The starting design was an 88-residue helical minibinder directed at an HTH araC/xylS-type domain-containing protein from an unclassified Chryseobacterium, whose sequence here may be just one domain.

Target: MSKEIGTDYQLIAAIQKHILQHKGTVSSKDLENFSGYSERHLERKFEDYLGISPKKYTNIIRLHYFLSLMNQGISKENLTTLSYRAGYSDQSHLIREFKKNIGLTPKQYVKTENKMAVNFIEL

Starting design: MREEIKKAVEEIKKLIKEGKAEEAKKLFVETLKKYPNLSKEEAEELLFLNASIVGKFEKEGKTLEALRFLRIVYKIMPHFGKGFEPLD

The binder sat mainly on its third and fourth helices. Helix 3 lay across target residues Y9, Q16 and Y49 through I52, while helix 4 reached target H64, I102 and the C-terminal stretch ending at L123. Each variant below carried one swap and was compared with the parent, meaning the best design up to that point. All structures and outcomes described here were computed, and none was checked in the laboratory.

The first swap was L47->Y, in binder helix 3. The leucine rested against target Q16 and K17, and its backbone hydrogen-bonded to Q16. The variant scored far below the parent. It had no reliable placement on the target, perhaps because a long, rigid phenol could not fit where the leucine had.

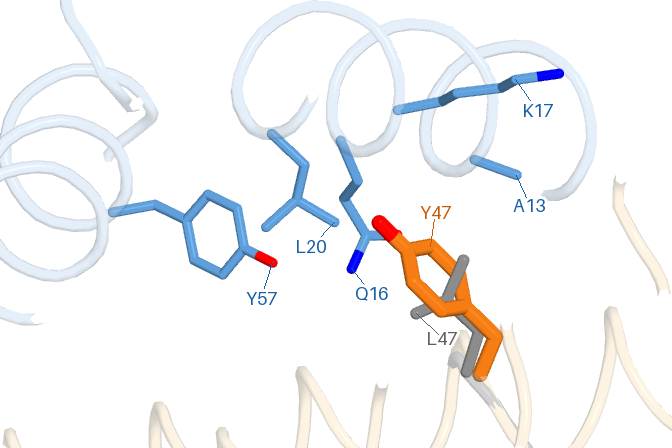
L47->Y near target Q16, K17 and L20, with the old side chain in gray, the new one in orange and target residues in blue. Throughout, dashed lines are the polar contacts of just the one model drawn; a bond that most other predictions lack is treated as absent in the text.

K59->I replaced a helix 3 lysine that lay against target G51 and hydrogen-bonded to its backbone. The modelled interface deteriorated sharply, and the binder's position became uncertain. An isoleucine side chain cannot donate a hydrogen bond, so it may have left this loop backbone without a polar partner.

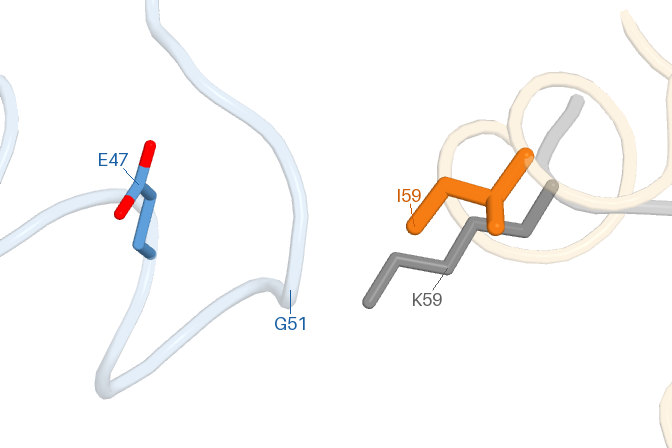
K59->I beside target E47 and G51.

A51->L enlarged a helix 3 alanine nestled against target L50 and Y57. This came out far behind in the prediction, with no dependable binding mode. Although the neighbours were hydrophobic, the alanine's methyl group probably already filled the available space.

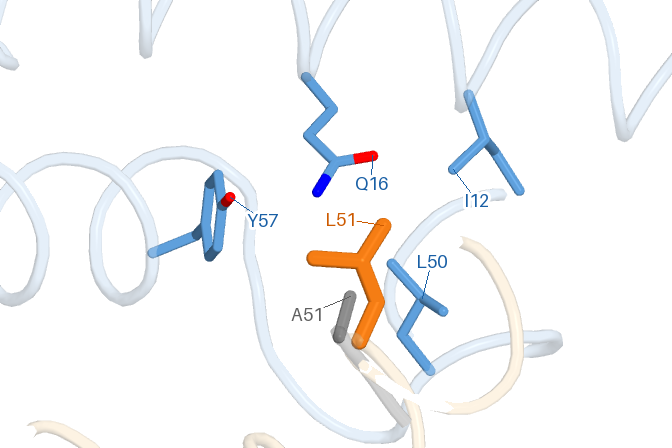
A51->L among target I12, Q16, L50 and Y57.

One turn along the helix, G55->L put a side chain on a glycine that only grazed target L50, G51 and I52. The variant scored far below the parent and could not be placed with confidence. Leucine was likely too large for the gap and would have pushed helix 3 away from the target.

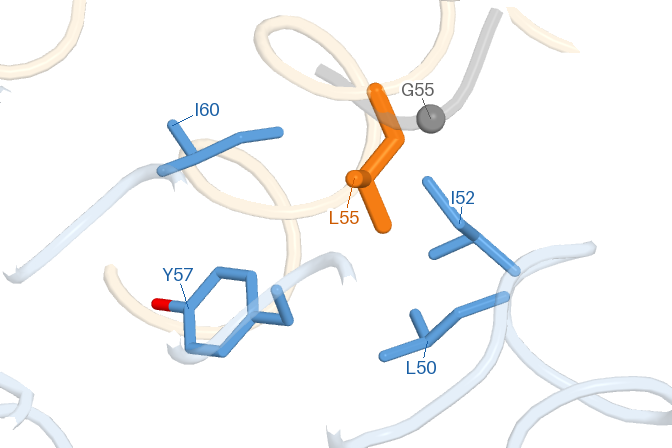
G55->L facing target L50, I52, Y57 and I60.

A51->N offered a polar amide in place of the alanine touching target L50 and Y57. The modelled interface deteriorated severely, leaving no convincing arrangement of the two chains. Asparagine is also larger than alanine, and burying its amide in a nonpolar spot could have added to the cost of crowding.

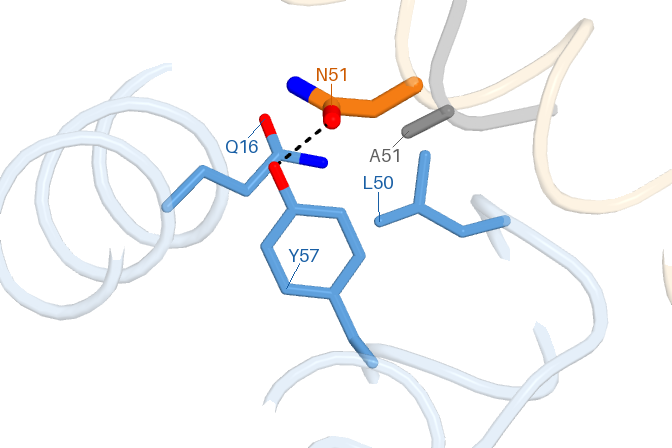
A51->N near target Q16, L50 and Y57.

In binder helix 4, L64->D changed a leucine that just brushed target I102 and Y109. It came out behind in the prediction. The aspartate made no lasting contact with the target, although binder E58 gained a salt bridge to target K56. Even a peripheral leucine may have provided nonpolar cover that a carboxylate could not.

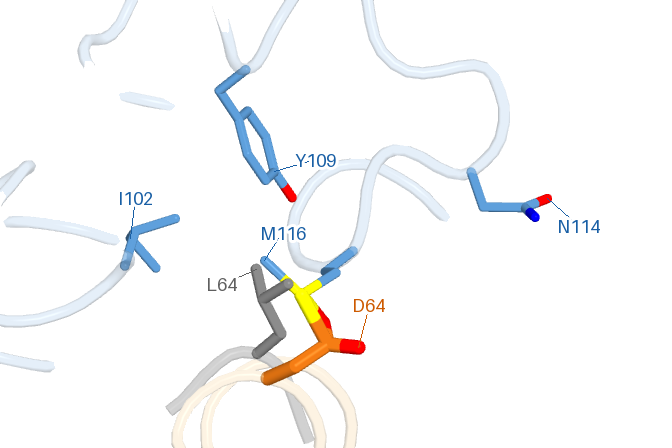
L64->D near target I102, Y109 and M116.

E44->P altered a helix 3 glutamate that leaned on target Y9, hydrogen-bonded to it through the backbone and formed a salt bridge with target K17. The result was far below the parent, with no trustworthy pose. Proline removes both the charge and the backbone NH, and it restricts the chain's shape; any of these could have been responsible.

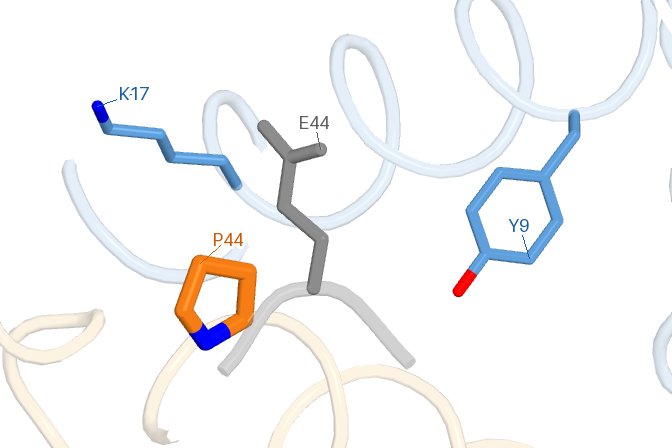
E44->P with target Y9 and K17.

L47->F tested an aromatic ring without a hydroxyl at the leucine next to target Q16 and K17. The modelled interface deteriorated. The phenylalanine touched Q16, K17 and L20, but the backbone hydrogen bond to Q16 disappeared and the binder shifted. Among other rearrangements, binder L67 left target I102 and binder M77 left target L20. The ring seemed to fit only by displacing the binder.

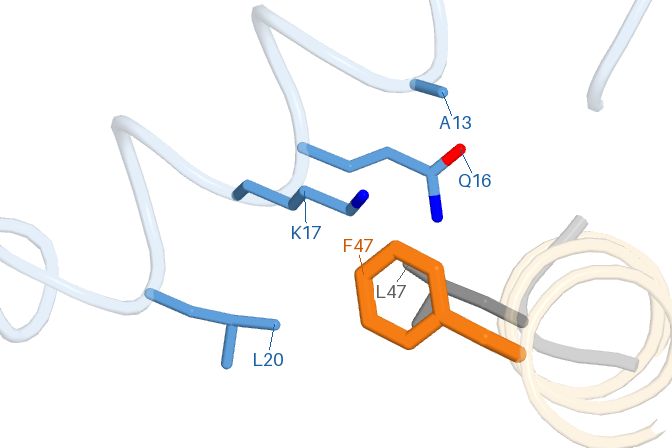
L47->F beside target Q16, K17 and L20.

A51->I brought a beta-branched side chain to the alanine's place against target L50 and Y57. This variant fell far behind in the prediction and had no well-defined position. Leucine, asparagine and isoleucine had now fared alike despite their different chemistry, pointing to size as the shared problem.

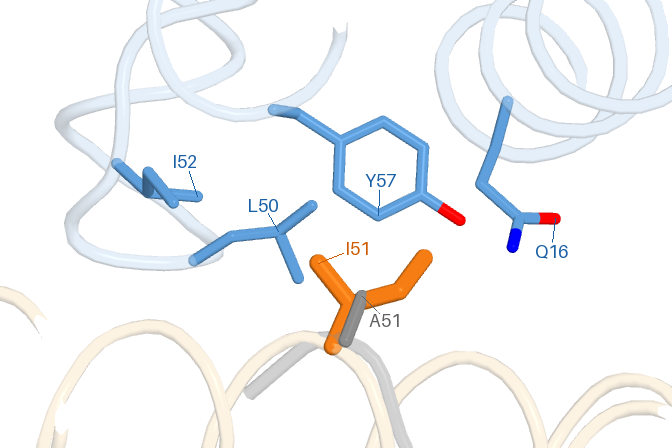
A51->I among target Q16, L50, I52 and Y57.

K59->P exchanged the lysine bonded to the backbone of target G51 for a proline. It scored far below the parent, and no credible complex emerged. Like isoleucine, proline lacks the lysine's reach and amino group, and it may also have distorted helix 3.

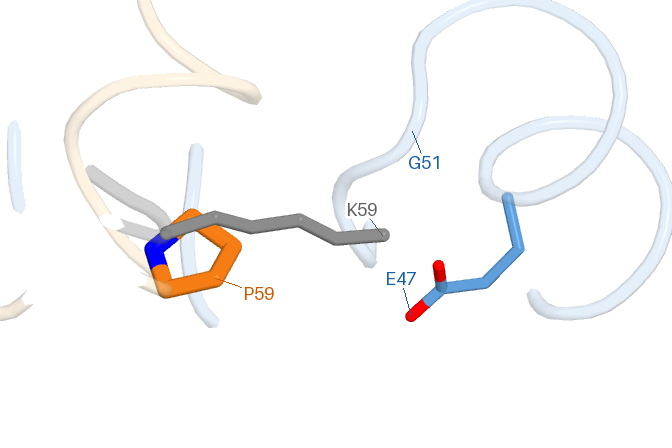
K59->P near target E47 and G51.

L67->K placed a charge in helix 4, where the leucine contacted target H64 and I102. The variant scored about level with the parent, which was retained. The lysine touched target I102 and G103, but the binder adopted a different pose, so the tie was no evidence that lysine suited the original site.

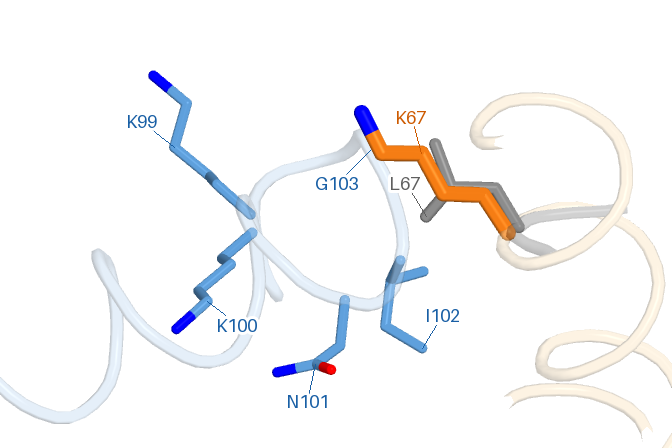
L67->K near target N101, I102 and G103, with the old binder laid onto the new pose.

Farther along helix 4, F80->N replaced a phenylalanine resting on target K17. The variant came out behind. The asparagine held no consistent target contact; binder F84 also lost K17, and binder V29 and I72 lost target L123. New contacts from binder E58 to target K56 and binder F84 to target L20 evidently did not compensate. The ring may have steadied this edge of the interface by covering the hydrocarbon part of K17.

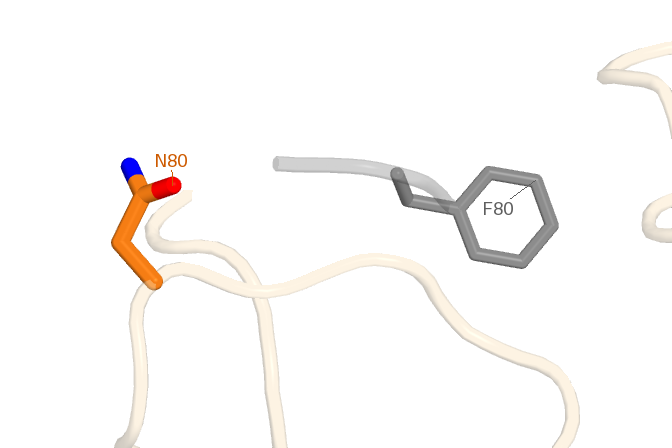
F80->N, with the old binder laid onto the new pose and no target residue close enough to be drawn.

G55->A added one methyl group to the glycine that skimmed target L50, G51 and I52. The modelled interface improved, and this variant became the parent. The alanine sat against G51 and I52, while binder V29 lost its contact with target L123. A methyl group plausibly filled a gap too shallow for leucine, and alanine's greater preference for helices may have helped too.

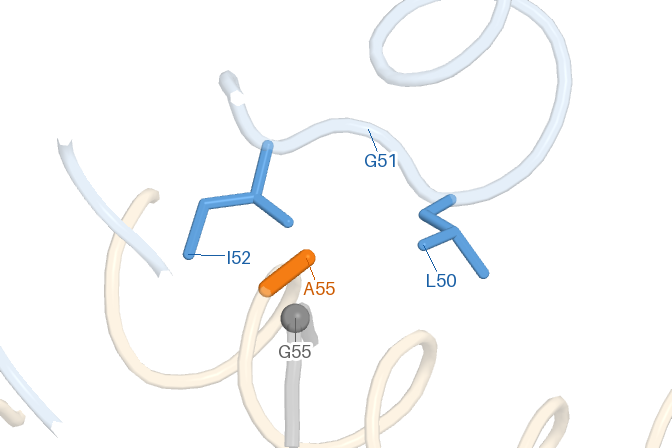
G55->A facing target L50, G51 and I52.

L47->F was then tried with A55 in place. In this parent, the leucine touched target Q16 and L20 and kept its backbone hydrogen bond to Q16. The variant scored far below the parent and, unlike the earlier phenylalanine variant, had no reliable pose. Possibly the closer fit at position 55 left helix 3 less freedom to shift around the ring.

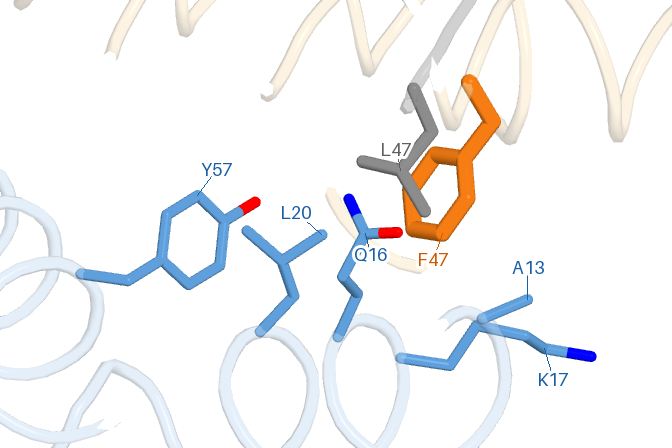
L47->F in the A55 background, near target Q16, K17 and L20.

L47->Y was likewise repeated on that leucine beside target Q16 and L20. The modelled interface deteriorated greatly, and the binder's placement was again unresolved. Both aromatics had lost ground in both backgrounds, suggesting that the ring itself was a poor fit.

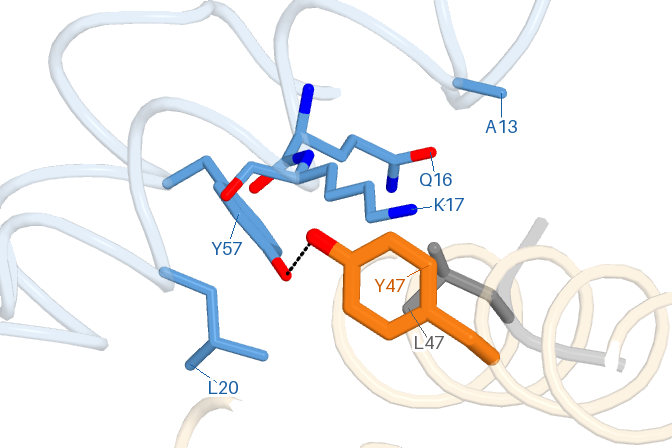
L47->Y in the A55 background, near target Q16, L20 and Y57.

I72->V trimmed one carbon from a helix 4 isoleucine in contact with target L123. The prediction was essentially unchanged, and the parent stayed. Valine still reached L123. Binder V29 regained L123 and binder L67 picked up target L63, while binder R71 lost target F120. Either branched hydrophobic residue appeared adequate here.

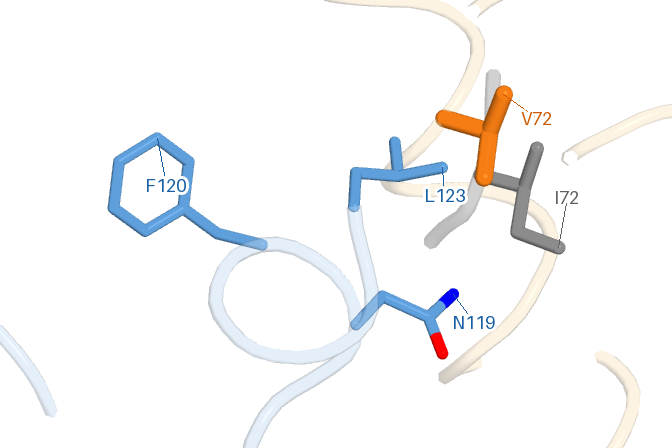
I72->V near target N119, F120 and L123.

R71->I replaced a helix 4 arginine that, in this parent, lay against target H64 and F120 and formed a salt bridge with target E113. The variant scored below the parent. Isoleucine touched target H64 and I121, but the bridge to E113 was gone, as was a second one from binder R68. A purely nonpolar side chain may have been ill suited to this partly polar environment.

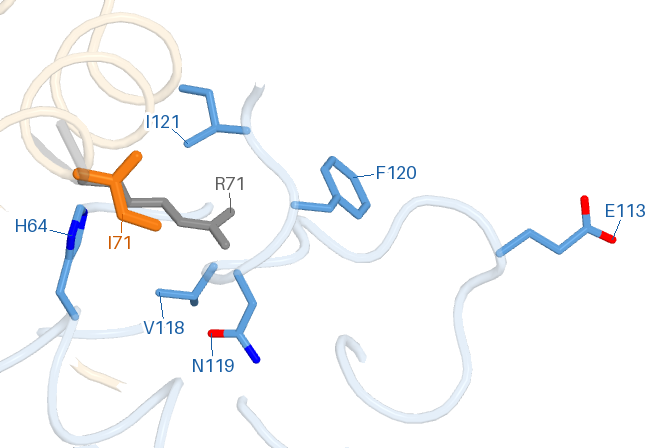
R71->I among target H64, E113, F120 and I121.

R71->D reversed the charge of the same arginine, with its links to target H64, F120 and E113. This variant came out ahead in the prediction and became the parent, carrying A55 with it. The aspartate touched only H64. Both salt bridges to E113 vanished here too, so their loss alone could not account for the isoleucine result, and binder L64 lost target Y109. The contacts did not explain the gain, though a short carboxylate might suit a neighbouring histidine.

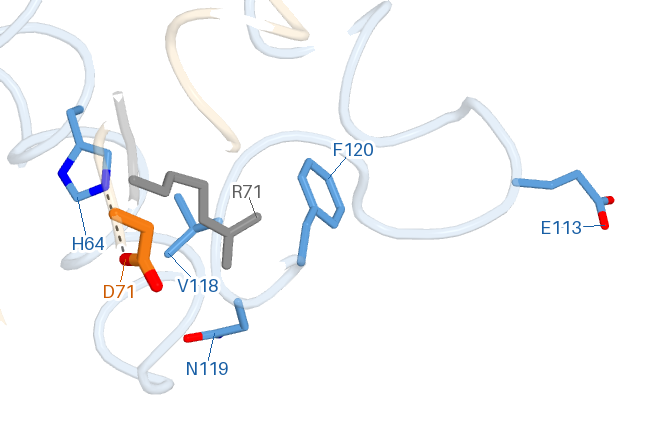
R71->D among target H64, E113 and F120.

D71->L substituted a nonpolar residue of similar shape for the aspartate touching target H64. The variant scored far below the parent. Yet leucine reached target A117 and V118 as well as H64, binder V29 and K33 engaged target L123, and the backbone of binder L67 hydrogen-bonded to H64; binder E58 lost target I60. The added contacts were no guide to the outcome. Together with isoleucine, this suggested that position 71 preferred a polar side chain.

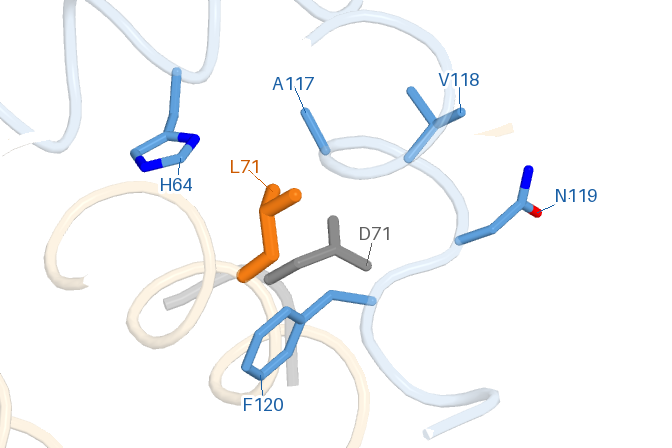
D71->L near target H64, A117 and V118.

The best design overall was G55->A/R71->D. It scored far above the starting design, and its interface was predicted with confidence.

Final design: MREEIKKAVEEIKKLIKEGKAEEAKKLFVETLKKYPNLSKEEAEELLFLNASIVAKFEKEGKTLEALRFLDIVYKIMPHFGKGFEPLD

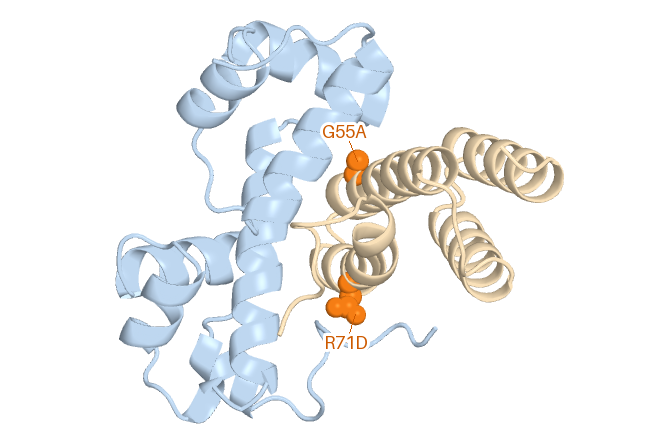
The whole final complex, with the target in pale blue, the binder in pale orange and the side chains at positions 55 and 71 as orange spheres.

Against this target, the predictions favor a closely fitted helix 3. Binder positions 51 and 55 did best with alanine, facing target L50 and Y57 in one case and G51 and I52 in the other. Position 47 favored leucine over aromatics beside target Q16 and L20. Binder F48 covered target Y9, I12, Y49 and L50, though it was never varied. Polar contacts flanked this core, with salt bridges from binder E44 to target K17 and from binder E58 to target K56, and a hydrogen bond from binder E45 to target Y9.

On helix 4, the predictions favor aspartate at position 71, next to target H64, with binder L67, L70 and Y74 surrounding that histidine. Isoleucine or valine served at position 72 against target L123. Binder K59, L64 and F80 were not among the main contacts of the final model, but every replacement tried for them did worse, which argues for keeping them. The predictions weigh against bulk at 51 or 55, aromatic rings at 47, proline at 44 or 59, and branched hydrophobic residues at 71, even when they add contacts.